The target is an excinuclease from Bacillales, and the binder is a nanobody (VHH). The site lies mostly on the target's beta strands, where aromatic and aliphatic side chains sit among polar and charged ones.

Target sequence: MNTRYKITRLNEQEEPMLTLEDLQQFFSTQSDFTYEDAFVSRNQEGVEMRIKGDFFMWHVDQVKVPFRFFDGELYVAISHPVIEEKMKEIAAALDAVYVEG

Starting nanobody: ELQLVESGGGLVQAGGSLTVSCAASGRIFSTFVMGWSRQAPGKERELVAVIMFGGIIDYADTVKGRFTISRDNAKNTLYLQMNSLKPEDTAMYYCAAVDLDSNNQFYWGQGTQVTVSG

In silico complex, binder last:
């Protein structure tokens, strides 16, 4: 399962309304998440690739799964059913909806 | 085991345009993070452009408005269209990929040389 989803809360004009501040407050209560201001990846030679942005990293089974805040929405790639379940849980807790995108 | 091979580099005059391509040995999924880095002689490696999940594209400030990254997942190919080239864009250009299913494992190719004269 390799799909893209976004979590969004829309106003009456269907404009995305999530803010970084709301997400920082919410995720501060979630012990399995950490905030990072960059996505960091390393190859086998130790060379690092860094992508600046607002990332809430879900720590699960020795891995980190990125949830990226961008332009009023929270994005996640779904590559496993456990991530899909977590995405739905987060959307419900944020009083938000999730859509493919 | 994903292999990335860059091509399309060459010599171009300042103000000119060039497209570099990256062929992948396996299928690249929309959930892969794909990007381009560059390294000029005597300089640190610099991330130039990246396409992340959700279709979010980020460019280095030095190339915004001049470079366009795109991907064709059906052809397993990543592109970088470079316009209004400057001598400062001279560098080895490397294709990069991150597989989110492999604990964010990073892969890159051997690079293709772009040289901007004038």

All structures and outcomes here are computed predictions, and none has been tested by experiment. Numbering runs sequentially along each chain and follows no antibody scheme. Each variant makes one or two swaps in the reference, the best binder so far, which is at first the starting nanobody.

Is the L100E, F106Y variant predicted to bind the target less or more avidly than the reference?

Prediction: Far less avidly. In the reference's CDR3, Leu100 rests on target Phe39, and Phe106 lies against target Ser41, Arg42, Asn43, Val47 and Met49. Both swaps add polarity beside nonpolar groups, which may be costly, but the variant cannot be placed reliably on the target, and neither swap can be singled out.

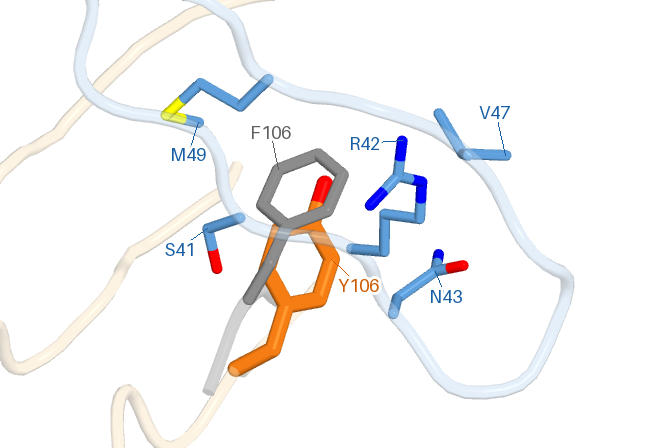
F106Y, with the old side chain in gray, the new one in orange, and target Ser41, Arg42, Asn43, Val47 and Met49 in blue. Each close-up shows one of several predicted models, with close polar atoms joined by dashes; the text goes by what most predictions agree on, which may be fewer bonds.

Which direction does binding move with F53L and G55Y?

Prediction: Nowhere; it stays about flat, and the reference stands. In CDR2, Leu53 keeps the old ring's contacts with target Arg68, Tyr75, Val76 and Ala77, loses Pro66 and adds a backbone hydrogen bond to Arg4. Binder Tyr55 meets target Arg4 and hydrogen-bonds to Tyr75, where glycine only grazed Arg4. Gains and losses may cancel.

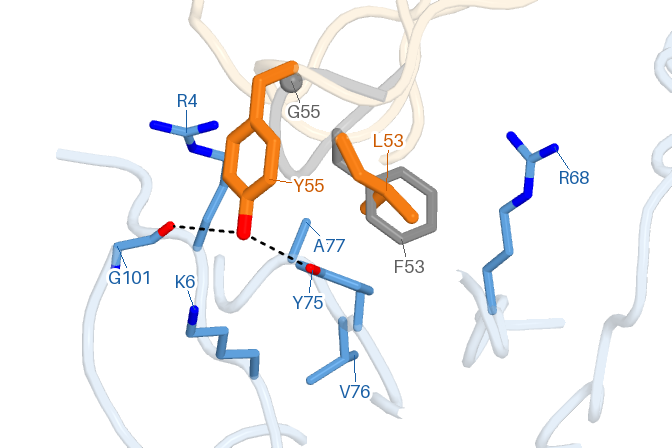
F53L and G55Y beside target Arg4, Arg68, Tyr75, Val76 and Ala77.

How would Q105R change the interaction with the target?

Prediction: It likely wouldn't change it. Gln105 in CDR3 only brushes target Ser41, while arginine reaches target Gln44 and hydrogen-bonds to it. Such a bond may gain little over bonds to water. The swap is not kept.

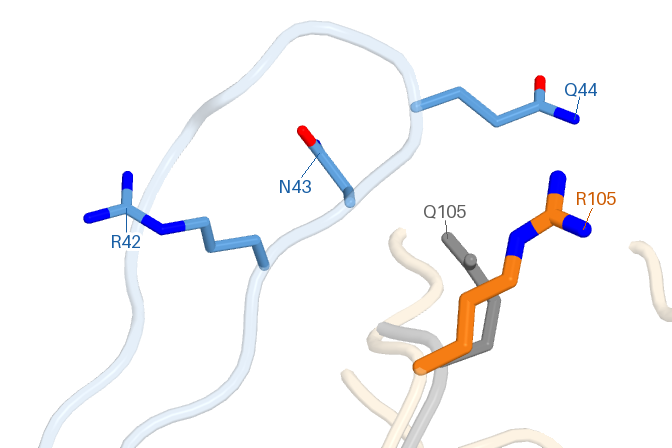
Q105R beside target Arg42, Asn43 and Gln44.

Does the T31I, D58I variant bind less or more avidly than the reference?

Prediction: Less avidly. Thr31 in CDR1 sits against target Asn2 and Ala77, and Asp58 in CDR2 forms a salt bridge with target Arg68. Both isoleucines make only glancing contact, and a hydrocarbon side chain offers arginine no polar partner. Either loss could account for the drop.

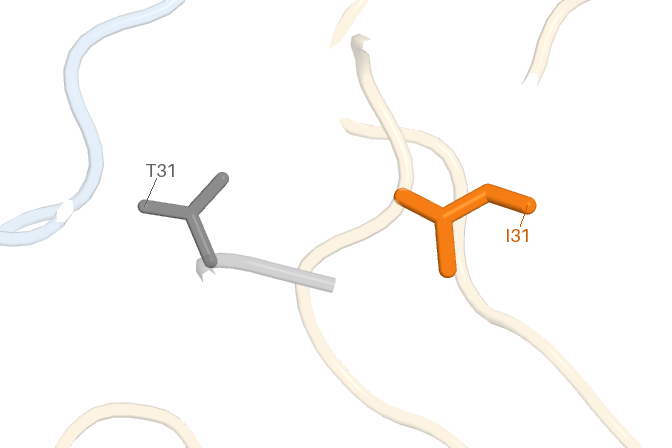
T31I, with the old binder laid onto the new pose and no target residue close enough to draw.

Which way does binding move with S30G and Q105D?

Prediction: Downward. Ser30 in CDR1 skims target Asn2 and Arg4, and glycine skims only Arg4. Binder Asp105 loses glutamine's faint touch on target Ser41. These small contact changes do not explain the result.

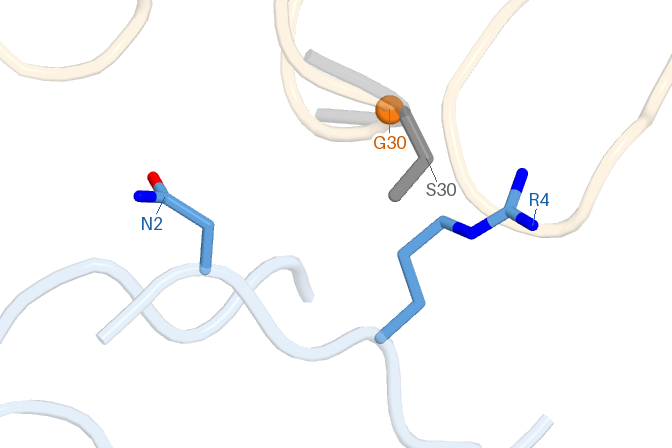
S30G near target Asn2 and Arg4.

What would G54F do to the interaction?

Prediction: It would weaken it. Gly54 in CDR2 hardly reaches the target, whereas phenylalanine lies against target Arg4, Tyr5, Lys6, Tyr75 and Gly101. Binder Ile56, however, loses target Arg68. Glycine permits backbone shapes that other residues resist, so the swap may strain the loop by more than the added contact repays.

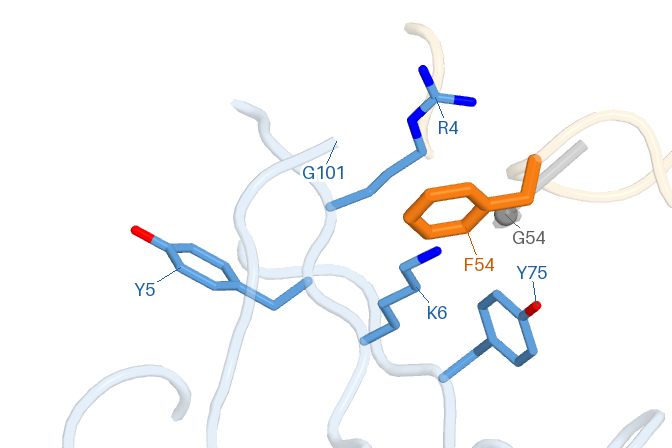
G54F among target Arg4, Tyr5, Lys6, Tyr75 and Gly101.

With S30T and F53R, does the nanobody bind less or more avidly?

Prediction: Far less avidly. Binder Phe53 normally covers target Pro66, Arg68, Tyr75, Val76 and Ala77, while binder Ser30 is peripheral. Arginine would bring a positive charge onto a largely nonpolar patch beside target Arg68. That makes F53R the likelier cause, though the swaps come together and the variant has no dependable pose.

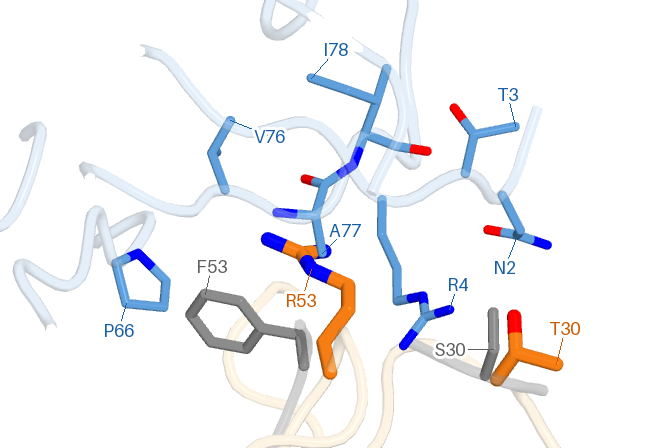
F53R and S30T, with the variant laid onto the earlier design's pose, near target Asn2, Arg4, Pro66, Val76 and Ala77.

In which direction does V98A move binding?

Prediction: Sharply downward. Val98 in CDR3 fits against target Phe39 and Ser41. Alanine lacks valine's two methyl branches and probably leaves a gap beside the aromatic ring, although no reliable structure of the variant complex is available to show it.

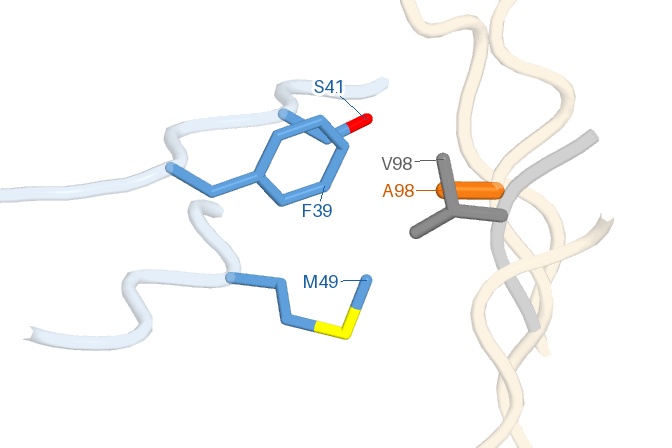
V98A beside target Phe39, Ser41 and Met49.

How would D58Q and F106N change the interaction?

Prediction: They would strengthen it greatly, and this variant becomes the reference. Binder Gln58 replaces the salt bridge to target Arg68 with a hydrogen bond and adds another to the backbone of target Lys52. Binder Asn106 gives up the ring's packing against target Val47 and Met49, but hydrogen-bonds to the backbone of Ser41, Asn43 and Val47 and to the Ser41 side chain. Framework Trp108 picks up target Met49.

Amides can both donate and accept hydrogen bonds, which plausibly suits the available backbone groups of these strands. How the gain divides between the swaps is unknown.

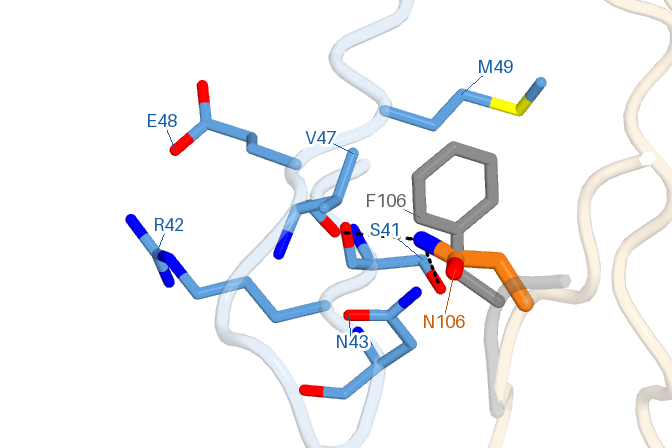
F106N among target Ser41, Arg42, Asn43, Val47, Glu48 and Met49.

Does the L100E variant bind less or more avidly than this new reference?

Prediction: Far less avidly. Binder Leu100 leans on target Phe39, but glutamate lies against target Ala77 instead. Binder Phe29, Thr31 and Phe53 also lose target Asn2, Ala77 and Pro66, respectively. A carboxylate seems poorly suited to this nonpolar surface, and L100E may likewise explain the earlier drop when it was paired with F106Y.

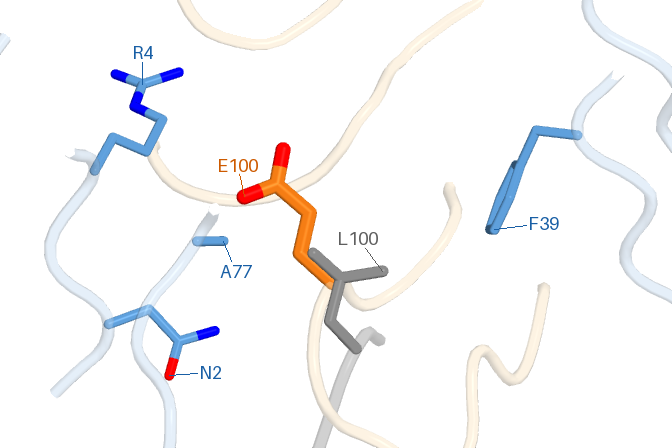
L100E near target Asn2, Arg4, Phe39 and Ala77.

Where does binding go with I28T?

Prediction: Nowhere; it stays roughly level, so the swap is not kept. Neither residue at this CDR1 position touches the target steadily. Contacts shift elsewhere, with binder Ala96 replacing Trp108 against target Met49, for example, but to no clear net effect.

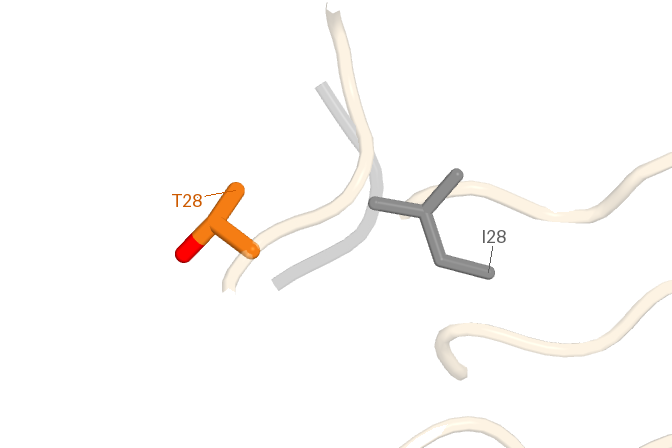
I28T, with the old binder laid onto the new pose and no target residue near enough to show.

How would I56F alter the interaction with the target?

Prediction: It would weaken it. At this CDR2 position, both isoleucine and phenylalanine contact target Arg68, Phe70 and Tyr75, but in the variant binder Gln58 loses its hydrogen bond to target Arg68. The larger ring may disturb that neighboring pair.

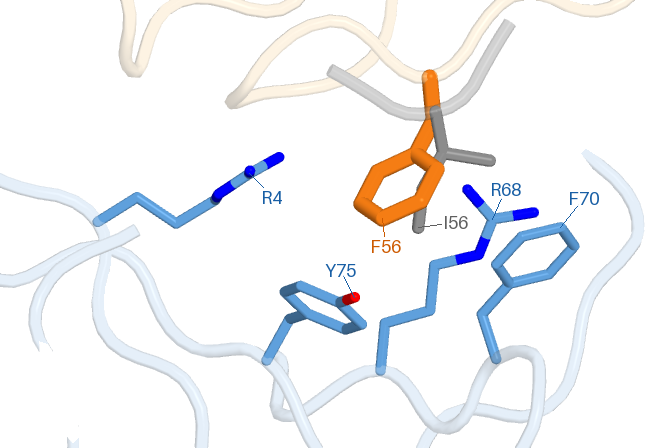
I56F beside target Arg4, Arg68, Phe70 and Tyr75.

Does T31N make the nanobody bind less or more avidly?

Prediction: About equally avidly, and the reference stands. Binder Thr31 rests against target Asn2, Thr3 and Ala77, and asparagine trades that packing for a hydrogen bond to Thr3. Binder Phe29 loses target Asn2, and framework Arg71 comes near the like-charged target Arg4. The new bond may offset these costs.

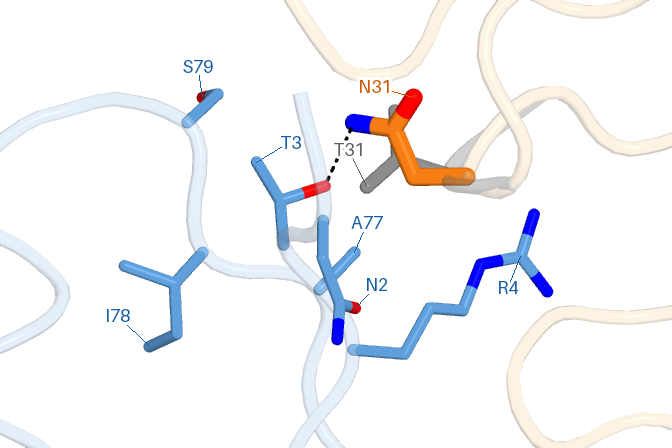
T31N near target Asn2, Thr3, Arg4 and Ala77.

Which direction does binding move with I56Y?

Prediction: Steeply downward. Binder Tyr56 keeps isoleucine's contacts with target Arg68 and Phe70 but loses Tyr75. The hydrogen bond from binder Gln58 to target Arg68 goes, as does the one from the backbone of binder Asn106 to target Ser41. Taken with I56F, this suggests that an aromatic ring fits here less well than a compact, branched side chain.

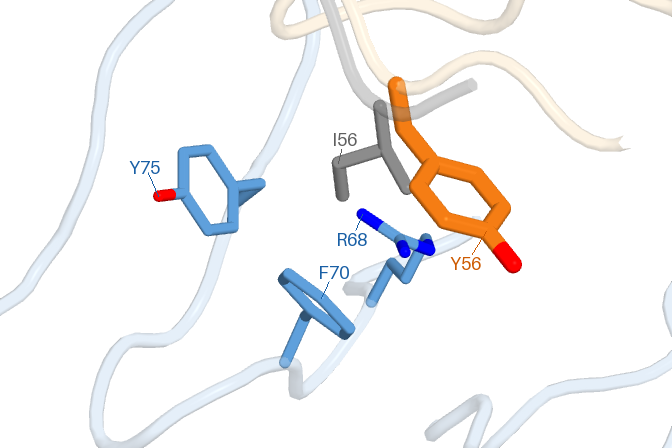
I56Y beside target Arg68, Phe70 and Tyr75.

What would F53Y and N104Y do to the interaction?

Prediction: They would weaken it greatly. Binder Tyr53 gains target Arg4 and a hydrogen bond to the Pro66 backbone, but loses Arg68. In CDR3, Tyr104 retains asparagine's contacts with target Phe39, Ser41 and Lys64 and adds packing against Lys64 and Pro66. Elsewhere, binder Asn106 loses its backbone bond to target Ser41, and binder Trp108 leaves target Met49. Extra bulk may displace CDR3, but the contacts explain so large a drop only partly, and neither swap is tested alone.

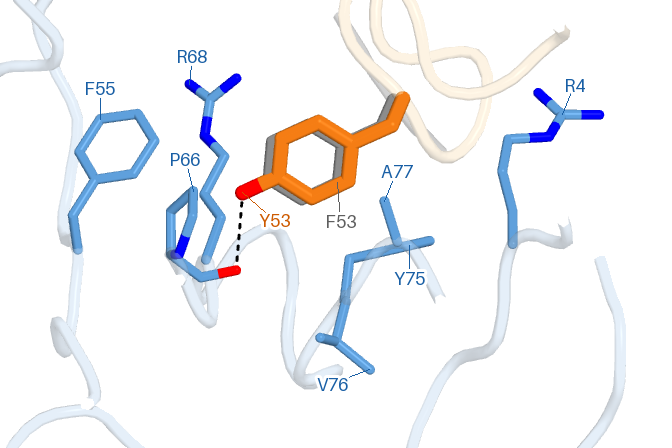
F53Y among target Arg4, Pro66, Arg68, Tyr75, Val76 and Ala77.

Does the N104E, N106S variant bind less or more avidly than the reference?

Prediction: Far less avidly. Binder Glu104 still meets target Phe39 and Ser41 but loses the hydrogen bond to the Lys64 backbone. Binder Ser106 bonds to the backbone of target Arg42 and Asn43, without asparagine's bonds to Ser41 and Val47. Serine may be too short to span this network, and a charged glutamate side chain cannot donate a hydrogen bond. Either swap or both could be responsible.

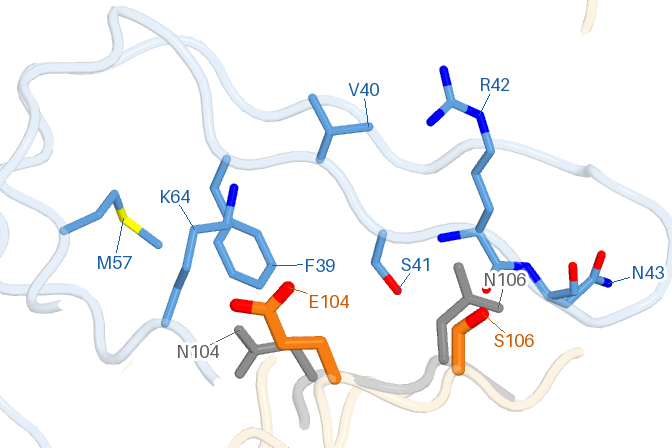
N106S and N104E near target Phe39, Ser41, Arg42, Asn43 and Lys64.

Which way does binding move with F32I?

Prediction: Upward, and this variant becomes the reference. Phe32 in CDR1 has no lasting contact with the target, whereas isoleucine settles against target Phe39 and Pro66. Binder Thr31 loses its packing against target Asn2 and Ala77, while binder Phe29 gains target Met1 and forms backbone hydrogen bonds with Asn2. The smaller, branched side chain appears to let the loop reseat on the target.

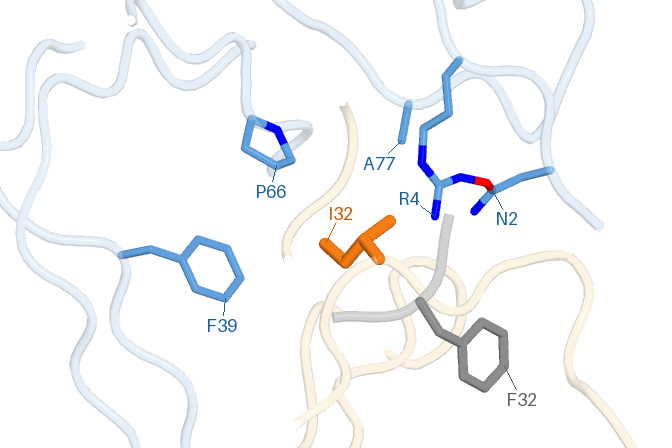
F32I beside target Asn2, Arg4, Phe39, Pro66 and Ala77.

The best design of the series carries F32I, D58Q and F106N, and it is predicted to bind far better than the starting nanobody, with a confidently modelled interface.

Final sequence: ELQLVESGGGLVQAGGSLTVSCAASGRIFSTIVMGWSRQAPGKERELVAVIMFGGIIQYADTVKGRFTISRDNAKNTLYLQMNSLKPEDTAMYYCAAVDLDSNNQNYWGQGTQVTVSG

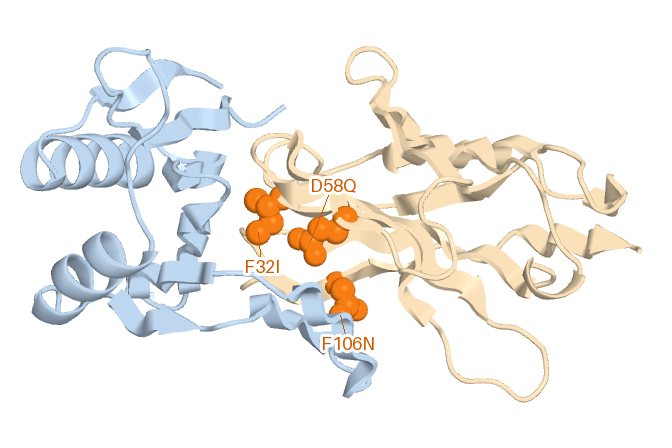
The whole final complex, with the target in pale blue, the binder in pale orange and the side chains that differ from the start as orange spheres.

The predictions favor a binder that covers the nonpolar parts of the target's strands with hydrophobic side chains of fitting size. Binder Ile32 and Val98 meet target Phe39, Phe53 covers the patch around target Pro66 and Ala77, and Ile56 lies against target Arg68, Phe70 and Tyr75. Leucine is tolerated at binder position 53, at least alongside G55Y. It is also much preferred to glutamate at position 100, which touches target Val65 in the final design.

Around this core, the predictions favor neutral amides that can hydrogen-bond to the target's backbone: binder Gln58 to target Lys52, binder Asn104 to target Lys64, and binder Asn106 to target Ser41 and Val47. The evidence for all three comes from paired swaps.

The predictions argue against shrinking binder Val98, putting a negative charge at position 100, or placing aromatic rings at 54 and 56, and less directly against arginine at 53. Threonine at 28, asparagine at 31 and arginine at 105 make little difference. Added contact alone is a poor guide, since several larger side chains touch more of the target yet are predicted to weaken binding as neighboring contacts slip.